# Editing a helical minibinder against a DUF2147 protein

The starting design was a 63-residue minibinder with three helices, and its target was a DUF2147 domain-containing protein from Sneathiella. All structures and binding outcomes described here were computed, and none was measured.

Target sequence: MRMMAIAAFTLLMMTGTALADKWTGLYQNVDHLDGAIGTLSVVKLEDGSYRIVVTTDALNHCPGGGPGIVTATGREEGDRLIRENVKYKCGDGPFQEGKGGAYMLDTNGVLSTETIFGHTVYFHRVHP

Starting binder sequence: QFRFSLEALKAGGFSLSELRDYREEVRRYEENTRRRGRADEEAEEFFREALERVEKAIEEALQ

Predicted complex (target, then binder):
């Protein structure tokens, strides 16, 4: 009888949140060409949409290519997470309207998106 | 940011305004790569090909 009951107590708080949603997490990419480090945060909201935040050392939408922030709402559609209401900010400047996109997630937890530059960008999960 | 696939770019599915925006993004990407000391032969070939594709699409859109 000793071997059964305790597992539920130990895992109570952690496993529930990890199993609730496949997209939620913190992901990282190092750009193959320019070496910029990008961090992608995805959090599921109460209404079933997602909050998406990307920070990067070099945002190509910005004049001079300096660091930037991208924010978006995510909407799950089939096997994709669609980016909507995209805004970006260059340095400490104002937020501006950006363009949408989509993410895909493979069975290993690697998140990806295809760029207009002809390659796929991969974000690996760093948390959880 | 909307992601336009390479097929959509080749097929001319973008507006002229969108194509000009992407040309500027390629130029900035190349500039950032150079500033970070990463513009080796592979990177320069990538940027050359990307610019050729978008310039060709712009030319076709102007017809």
């Amino acid at each position: 009888m000793r071997m059964m009951a305790i597992a539920a107590f130990t895992l109570l708080m952690m496993t529930g949140t990890a199993l609730a949603d496949k997209w939620t997490g913190l992901y990282q990419n190092v750009d193959h060409l320019d070496g910029a480090i990008g961090t992608l945060s995805v959090v599921k909201l109460e209404d079933g949409s997602y909050r998406i935040v990307v920070t990067t050392d070099a945002l190509n939408h910005c004049p001079g290519g300096g660091p930037g922030i991208v924010t978006a709402t995510g909407r799950e559609e089939g096997d994709r997470l669609i980016r909507e209401n995209v805004k970006y900010k260059c340095g400490d400047g104002p937020f501006q309207e950006g363009k949408g996109g989509a993410y895909m997630l493979d069975t290993n937890g690697v998140l990806s998106t295809e760029t207009i530059f002809g390659h796929t960008v991969y974000f690996h999960r760093v948390h959880p | 940011q909307f992601r336009f696939s390479l097929e959509a770019l080749k097929a001319g599915g973008f507006s002229l305004s969108e194509l000009r925006d992407y040309r500027e993004e390629v130029r900035r990407y190349e500039e950032n790569t150079r500033r970070r000391g990463r513009a080796d032969e592979e990177a320069e070939e990538f940027f050359r090909e990307a610019l050729e594709r978008v310039e060709k699409a712009i030319e076709e859109a102007l017809q």

The binder's second helix formed most of the interface. Its Tyr22 and Val26 rested on target Ile116 and Phe117, while Tyr29 hydrogen-bonded to target Asp31 and lay against Leu33, Asp34 and Asn60. Binder Glu25, Arg28, Asn32 and Arg35 hydrogen-bonded along the target loop from Asn60 to Gly65, and Asp21 paired with target Lys99. Beyond this helix, binder Arg38, Phe46 and Phe47 gathered around target Leu33.

Each step applied edits to the baseline, the best design up to that point. Edited positions always belong to the binder.

## Step 1: Phe4Ser and Val26Ser

The Phe4Ser and Val26Ser pair seemed to hurt predicted binding. Phe4, in the opening loop, had made no stable contact, while Val26 had rested on target Phe117. The variant could not be placed reliably, so no new contacts were available to explain the loss. The baseline stayed.

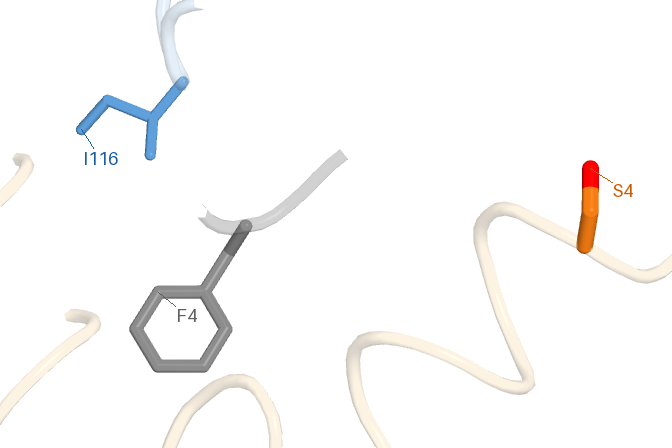
Phe4Ser near target Ile116, overlaid on the earlier pose, with the old side chain gray, the new one orange and target residues blue. Dashes in these pictures mark polar contacts in a single prediction; the text counts only contacts that most of the models share.

## Step 2: Tyr29Ser and Arg35Glu

If tested, Tyr29Ser with Arg35Glu would be expected to fall far behind the baseline. No dependable pose emerged. Serine could hardly replace a ring that spanned several target residues and reached Asp31 with its hydroxyl. Glutamate, in turn, could not donate the hydrogen bond that Arg35 had given to the target's Gly64 backbone. Either loss may have mattered, and both edits were dropped.

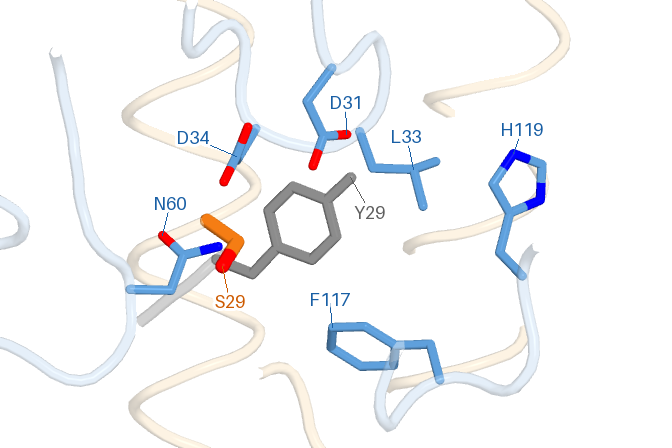
Tyr29Ser with target Asp31, Leu33, Asp34, Asn60, Phe117 and His119.

## Step 3: Phe2Pro and Ala43Ser

Phe2Pro with Ala43Ser gave a better predicted binder. Phe2 had lacked a stable partner, whereas Pro2 lay against target Gly101. In the third helix, Ser43 only grazed target Leu33, as alanine had. Binder Tyr29 and Phe46 also gained contact with target His119. Proline's restricted backbone may have steadied the opening loop, although its effect was not isolated. Both edits entered the baseline.

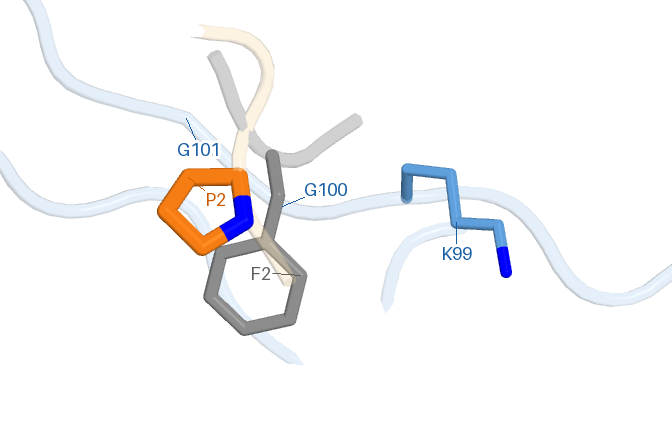
Phe2Pro with target Lys99, Gly100 and Gly101.

## Step 4: Ser5Ile and Glu7Ala

According to the model, Ser5Ile with Glu7Ala likely diminished binding greatly. In the first helix, Ser5 had only brushed target Ile116, and Glu7 had held no lasting contact. These sparse contacts did not explain the loss, and the variant's position on the target was uncertain. Neither edit was kept.

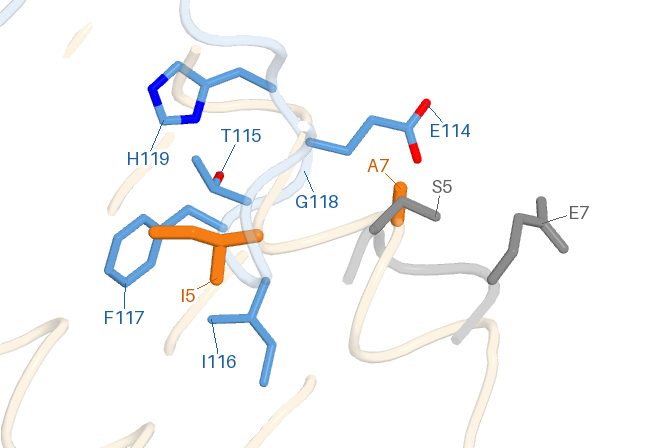
Ser5Ile and Glu7Ala, overlaid on the earlier pose, beside target Glu114 through His119.

## Step 5: Arg35Tyr and Phe46Leu

Where Arg35Tyr and Phe46Leu were made, predicted affinity fell sharply. Phe46 had reached from the third helix to target Leu33, Phe117 and His119, and leucine, though hydrophobic, may have been too small to cover that patch. The arginine that bonded to target Gly64 was removed at the same time. With no trustworthy pose, the cause remained open, and the baseline stood.

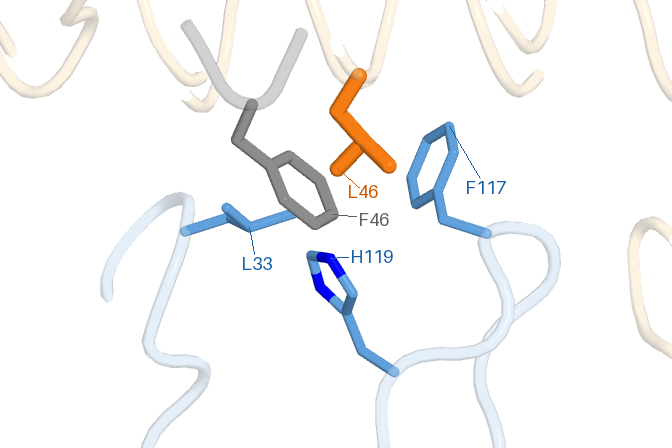
Phe46Leu with target Leu33, Phe117 and His119.

## Step 6: Tyr29Gly and Glu41Pro

The Tyr29Gly and Glu41Pro pair seemed to hurt predicted binding badly. The variant found no convincing pose. Tyr29 had hydrogen-bonded to target Asp31 and His119 amid extensive packing, none of which glycine could supply. Glu41 had no stable target contact, but proline may have affected the third helix. Both edits were discarded.

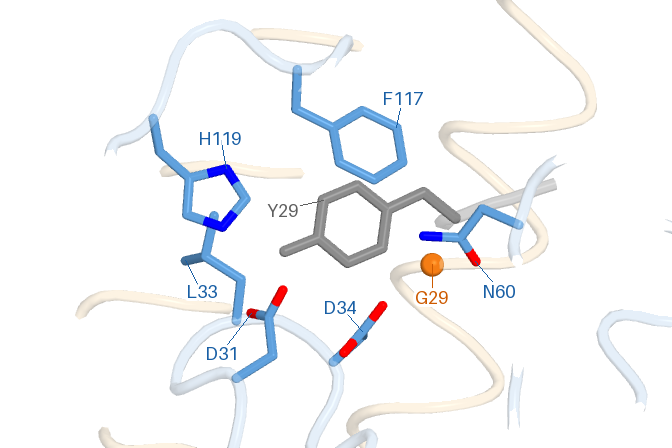
Tyr29Gly with target Asp31, Leu33, Asp34, Asn60, Phe117 and His119.

## Step 7: Glu18Leu and Val26Arg

In a test, Glu18Leu with Val26Arg would be expected to trail the baseline by a wide margin. Glu18 had made only glancing contact with target Lys99, while Val26 had sat against target Phe117. A long, charged arginine may have fitted poorly in that space, but no reliable pose was obtained to show it. The baseline was unchanged.

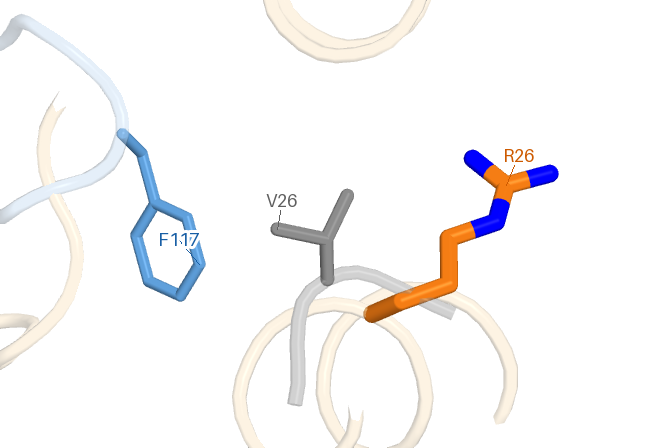
Val26Arg beside target Phe117, overlaid on the earlier pose.

## Step 8: Phe4Ser, Gly13Asp and Glu52Ala

Phe4Ser, Gly13Asp and Glu52Ala made a better predicted binder. Phe4 had skimmed target Ile116 and Phe117, whereas Ser4 settled against target Glu114 and hydrogen-bonded to it, a natural pairing of hydroxyl and carboxylate. Binder Pro2 gained target Glu77 and Ile82, and Ser5 gained Ile116. Positions 13 and 52 had no stable contacts before or after.

All three edits were carried forward. Phe4Ser had also appeared in the losing pair of step 1, so its value could not be judged apart from its companions and background.

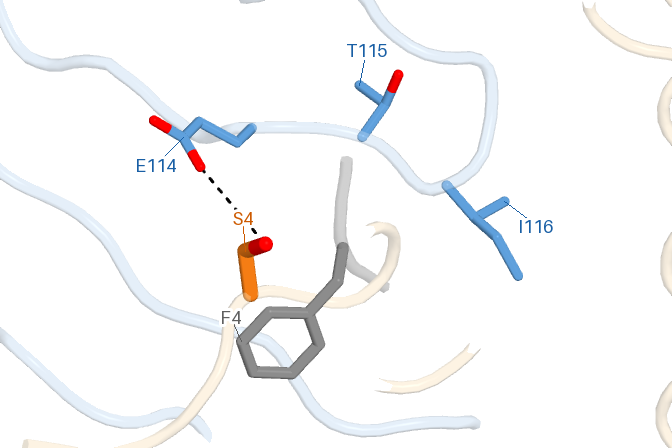
Phe4Ser with target Glu114, Thr115 and Ile116.

## Step 9: Tyr29Gly and Arg53Ala

The model indicated that Tyr29Gly with Arg53Ala likely weakened binding severely. Again there was no credible pose. Besides the tyrosine's packing and hydrogen bonds, the variant gave up the side chain that had linked position 53, in the third helix, to the target's Phe117 backbone. Repeated losses with different companion edits suggested that Tyr29 was an anchor. The variant was set aside.

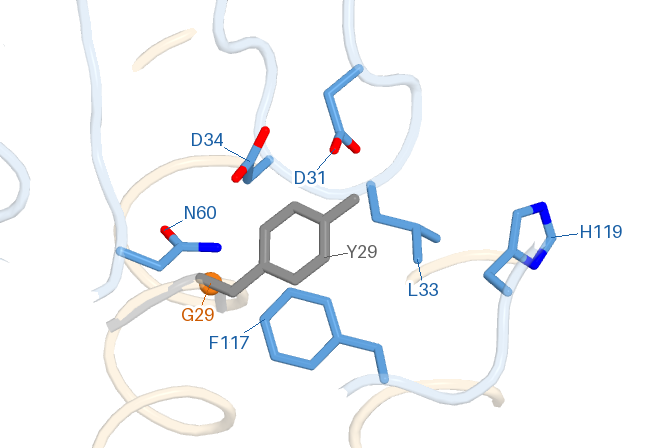
Tyr29Gly with target Asp31, Leu33, Asp34, Asn60, Phe117 and His119.

## Step 10: Leu9Ile and Phe46Gln

With Leu9Ile and Phe46Gln, predicted affinity dropped steeply. Leu9, in the first helix, had packed against target Ile116, which Ile9 merely brushed. Gln46 traded the ring's packing on target Leu33, Phe117 and His119 for faint contacts with His32, Leu33 and His119. Binder Phe14 also lost Ile116. New contacts from binder Asn32 apparently could not offset this thinner hydrophobic packing, and the baseline remained.

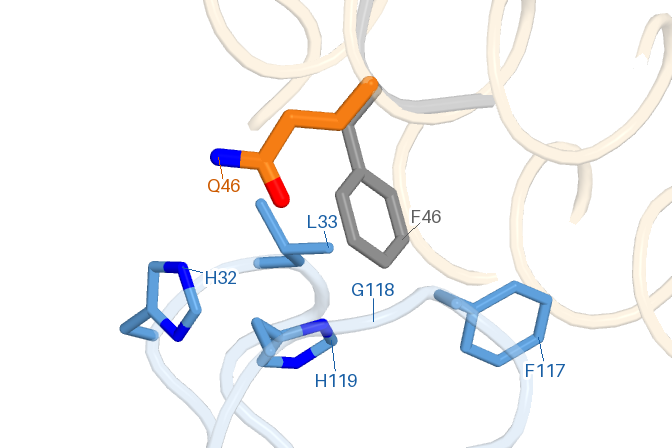
Phe46Gln with target His32, Leu33, Phe117, Gly118 and His119.

## Step 11: Phe46Gln and Arg53Val

The Phe46Gln and Arg53Val pair seemed to do great harm to predicted binding. The variant could not be positioned with confidence. Both original residues had engaged target Phe117, one by packing and the other through a backbone hydrogen bond. A polar amide and a short hydrophobic side chain were probably poor substitutes in those respective roles. Neither was retained.

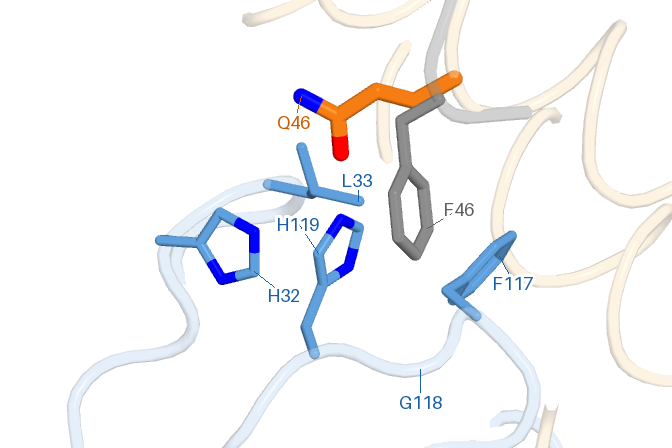
Phe46Gln with target His32, Leu33, Phe117, Gly118 and His119.

## Step 12: Pro2Val and Arg38Lys

If tested, Pro2Val with Arg38Lys would be expected to come out behind the baseline. Val2 kept target Ile82 but lost Glu77. From its loop, Arg38 had hydrogen-bonded to the backbone of target His32 and Leu33 and packed along Leu33 to Gly35, whereas Lys38 touched only Asp34. Lysine preserved the charge without those bonds, which may have contributed to the loss. Both edits were dropped.

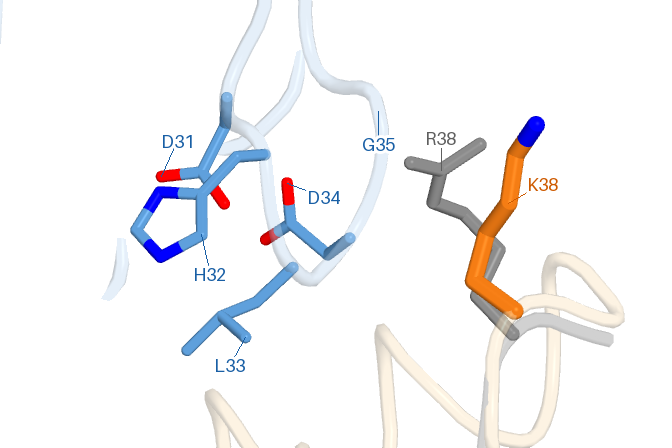
Arg38Lys with target Asp31 through Gly35.

## Step 13: Phe14Tyr and Glu25Thr

Phe14Tyr with Glu25Thr produced a worse predicted binder. The loop residue Tyr14 kept target Ile116 and added Lys99. Thr25 still lay against target Asn60, His61 and Phe117 but lost the salt bridge to Lys99, which binder Glu18 took up. Binder Arg28 and Asn32 lost backbone hydrogen bonds to target Asn60 and Gly65. This mixture of gains and losses offered no clear cause, and the baseline stayed.

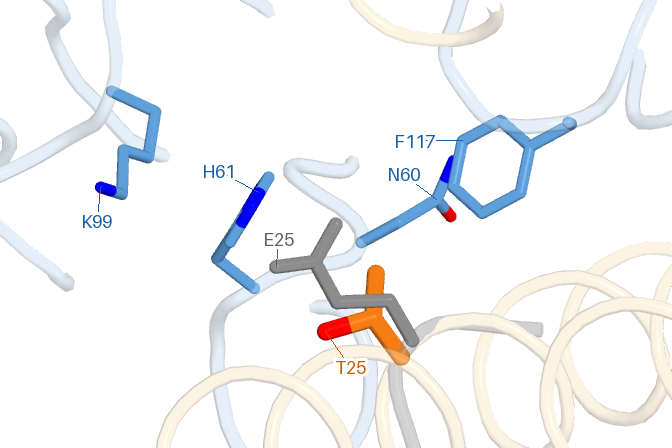
Glu25Thr with target Asn60, His61, Lys99 and Phe117.

## Step 14: Glu25Asp, Arg28Thr and Arg38Asn

By the model's account, Glu25Asp, Arg28Thr and Arg38Asn together likely had little effect on binding. Asp25 hydrogen-bonded to target His61, while binder Glu18 again took over Lys99. Thr28 gave up arginine's backbone bonds to target Asn60 and His61 and simply rested on Asn60. Asn38, unlike lysine, kept a bond to the target's Leu33 backbone. These polar contacts appeared adaptable, but without a gain the edits were not adopted.

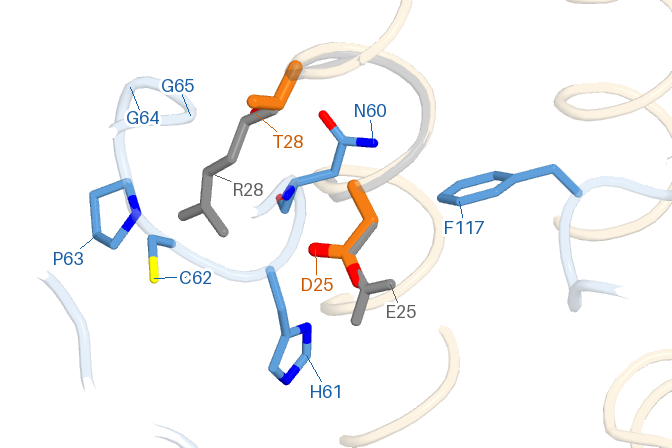
Arg28Thr and Glu25Asp with target Asn60 through Gly65 and Phe117.

## Step 15: Gln1Glu, Phe46His and Arg53Leu

Where Gln1Glu, Phe46His and Arg53Leu were made, predicted affinity declined markedly. Glu1 lost glutamine's hydrogen bond to target Arg80. His46 kept target Leu33 and His119 but no longer packed against Phe117, and Leu53 only grazed Phe117 where arginine had bonded to its backbone. The weakened hold on that residue was a plausible cause. The baseline stood.

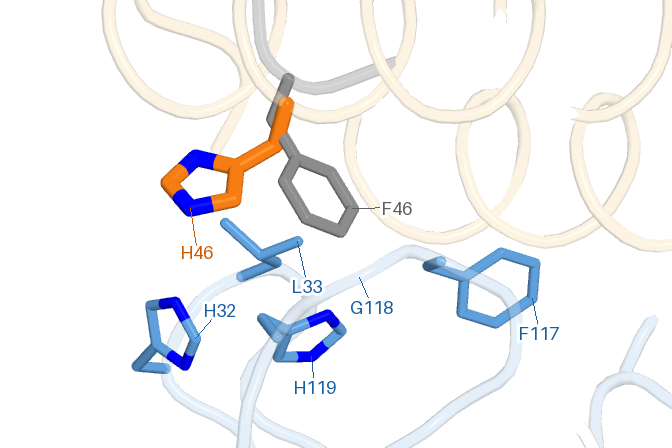
Phe46His with target His32, Leu33, Phe117, Gly118 and His119.

## Step 16: Leu6Tyr and Glu25Gln

The Leu6Tyr and Glu25Gln pair seemed to make little difference to predicted binding. Tyr6 extended leucine's contact with target Gly118 to Glu114 and Ile116, but binder Leu9 lost Ile116 and Ala50 lost Phe117, perhaps cancelling the gain. Gln25 kept glutamate's packing while binder Glu18 paired with target Lys99, suggesting that position 25 needed no charge. The edits were not kept.

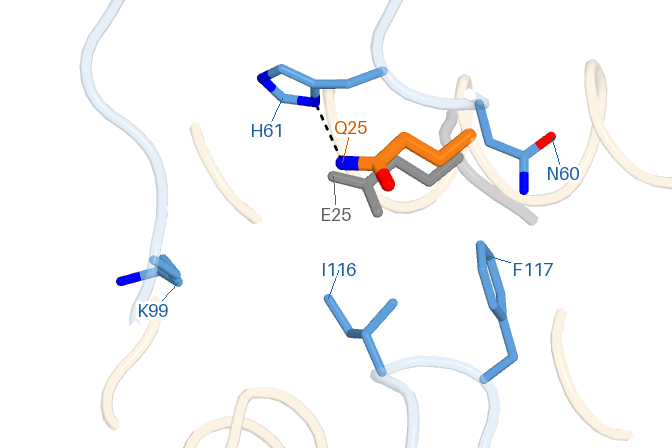
Glu25Gln with target Asn60, His61, Lys99, Ile116 and Phe117.

## Step 17: Val26Ser and Val54Ile

In a test, Val26Ser with Val54Ile would be expected to come out ahead of the baseline. Ser26 kept valine's contact with target Phe117, and Ile54 reached that residue from the third helix, where Val54 had made no stable contact. Binder Arg28 and Asn32 rearranged along the target's Asn60 loop. Isoleucine's extra carbon may have helped enclose Phe117, though the edits were not separated. Both were kept, including the Val26Ser edit that had been part of the loss in step 1.

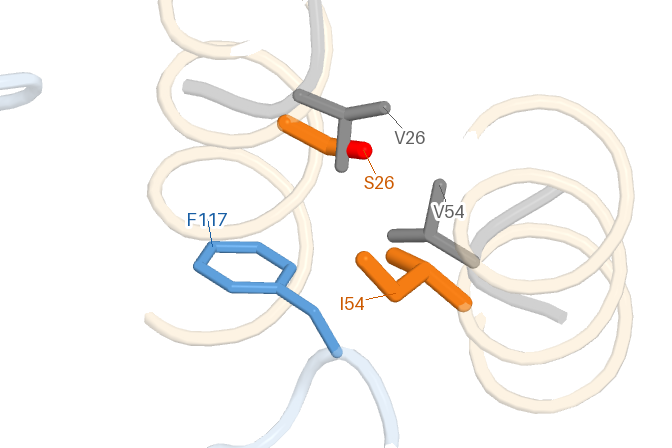
Val26Ser and Val54Ile with target Phe117.

## The resulting design

The best design carried Phe2Pro, Phe4Ser, Gly13Asp, Val26Ser, Ala43Ser, Glu52Ala and Val54Ile. It was predicted to bind far better than the starting design, with a confidently modelled interface.

Final binder sequence: QPRSSLEALKAGDFSLSELRDYREESRRYEENTRRRGRADEESEEFFREALARIEKAIEEALQ

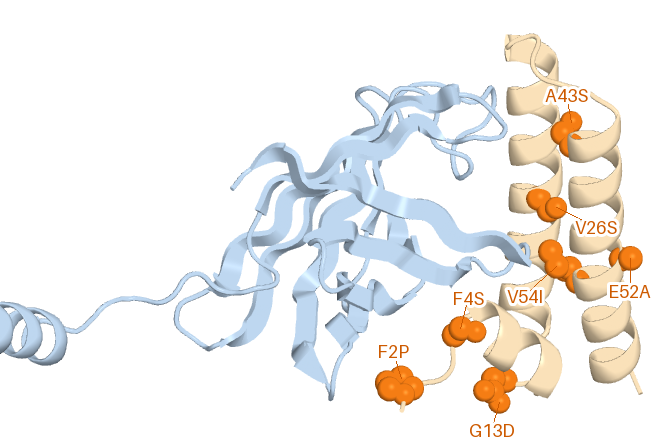
The whole final complex, with the target pale blue, the binder pale orange and side chains that differ from the start as orange spheres.

## What this target wants from a binder

The predictions favored two aromatic binder residues over target Leu33, Phe117 and His119: Tyr29, which also hydrogen-bonded to Asp31 and His119, and Phe46. Every variant replacing either fared far worse, although each carried other edits too.

Around target Phe117, they favored a small side chain at binder position 26, isoleucine at 54 and arginine at 53 to bond with the backbone. Binder Leu9, Phe14 and Tyr22 supplied hydrophobic cover for target Ile116. In the opening loop, the favored designs had Pro2 against target Glu77 and Ile82, and a small hydrogen-bond donor, Ser4, facing Glu114.

The polar contacts allowed more freedom. Binder position 25 accepted aspartate or glutamine, position 28 threonine, and position 38 an asparagine that still bonded to the target's Leu33 backbone, each in combination with other edits. The predictions argued chiefly against shrinking Tyr29 or replacing Phe46, and more tentatively against arginine at 26, lysine at 38, isoleucine at 5 and the loss of Arg35 or Arg53.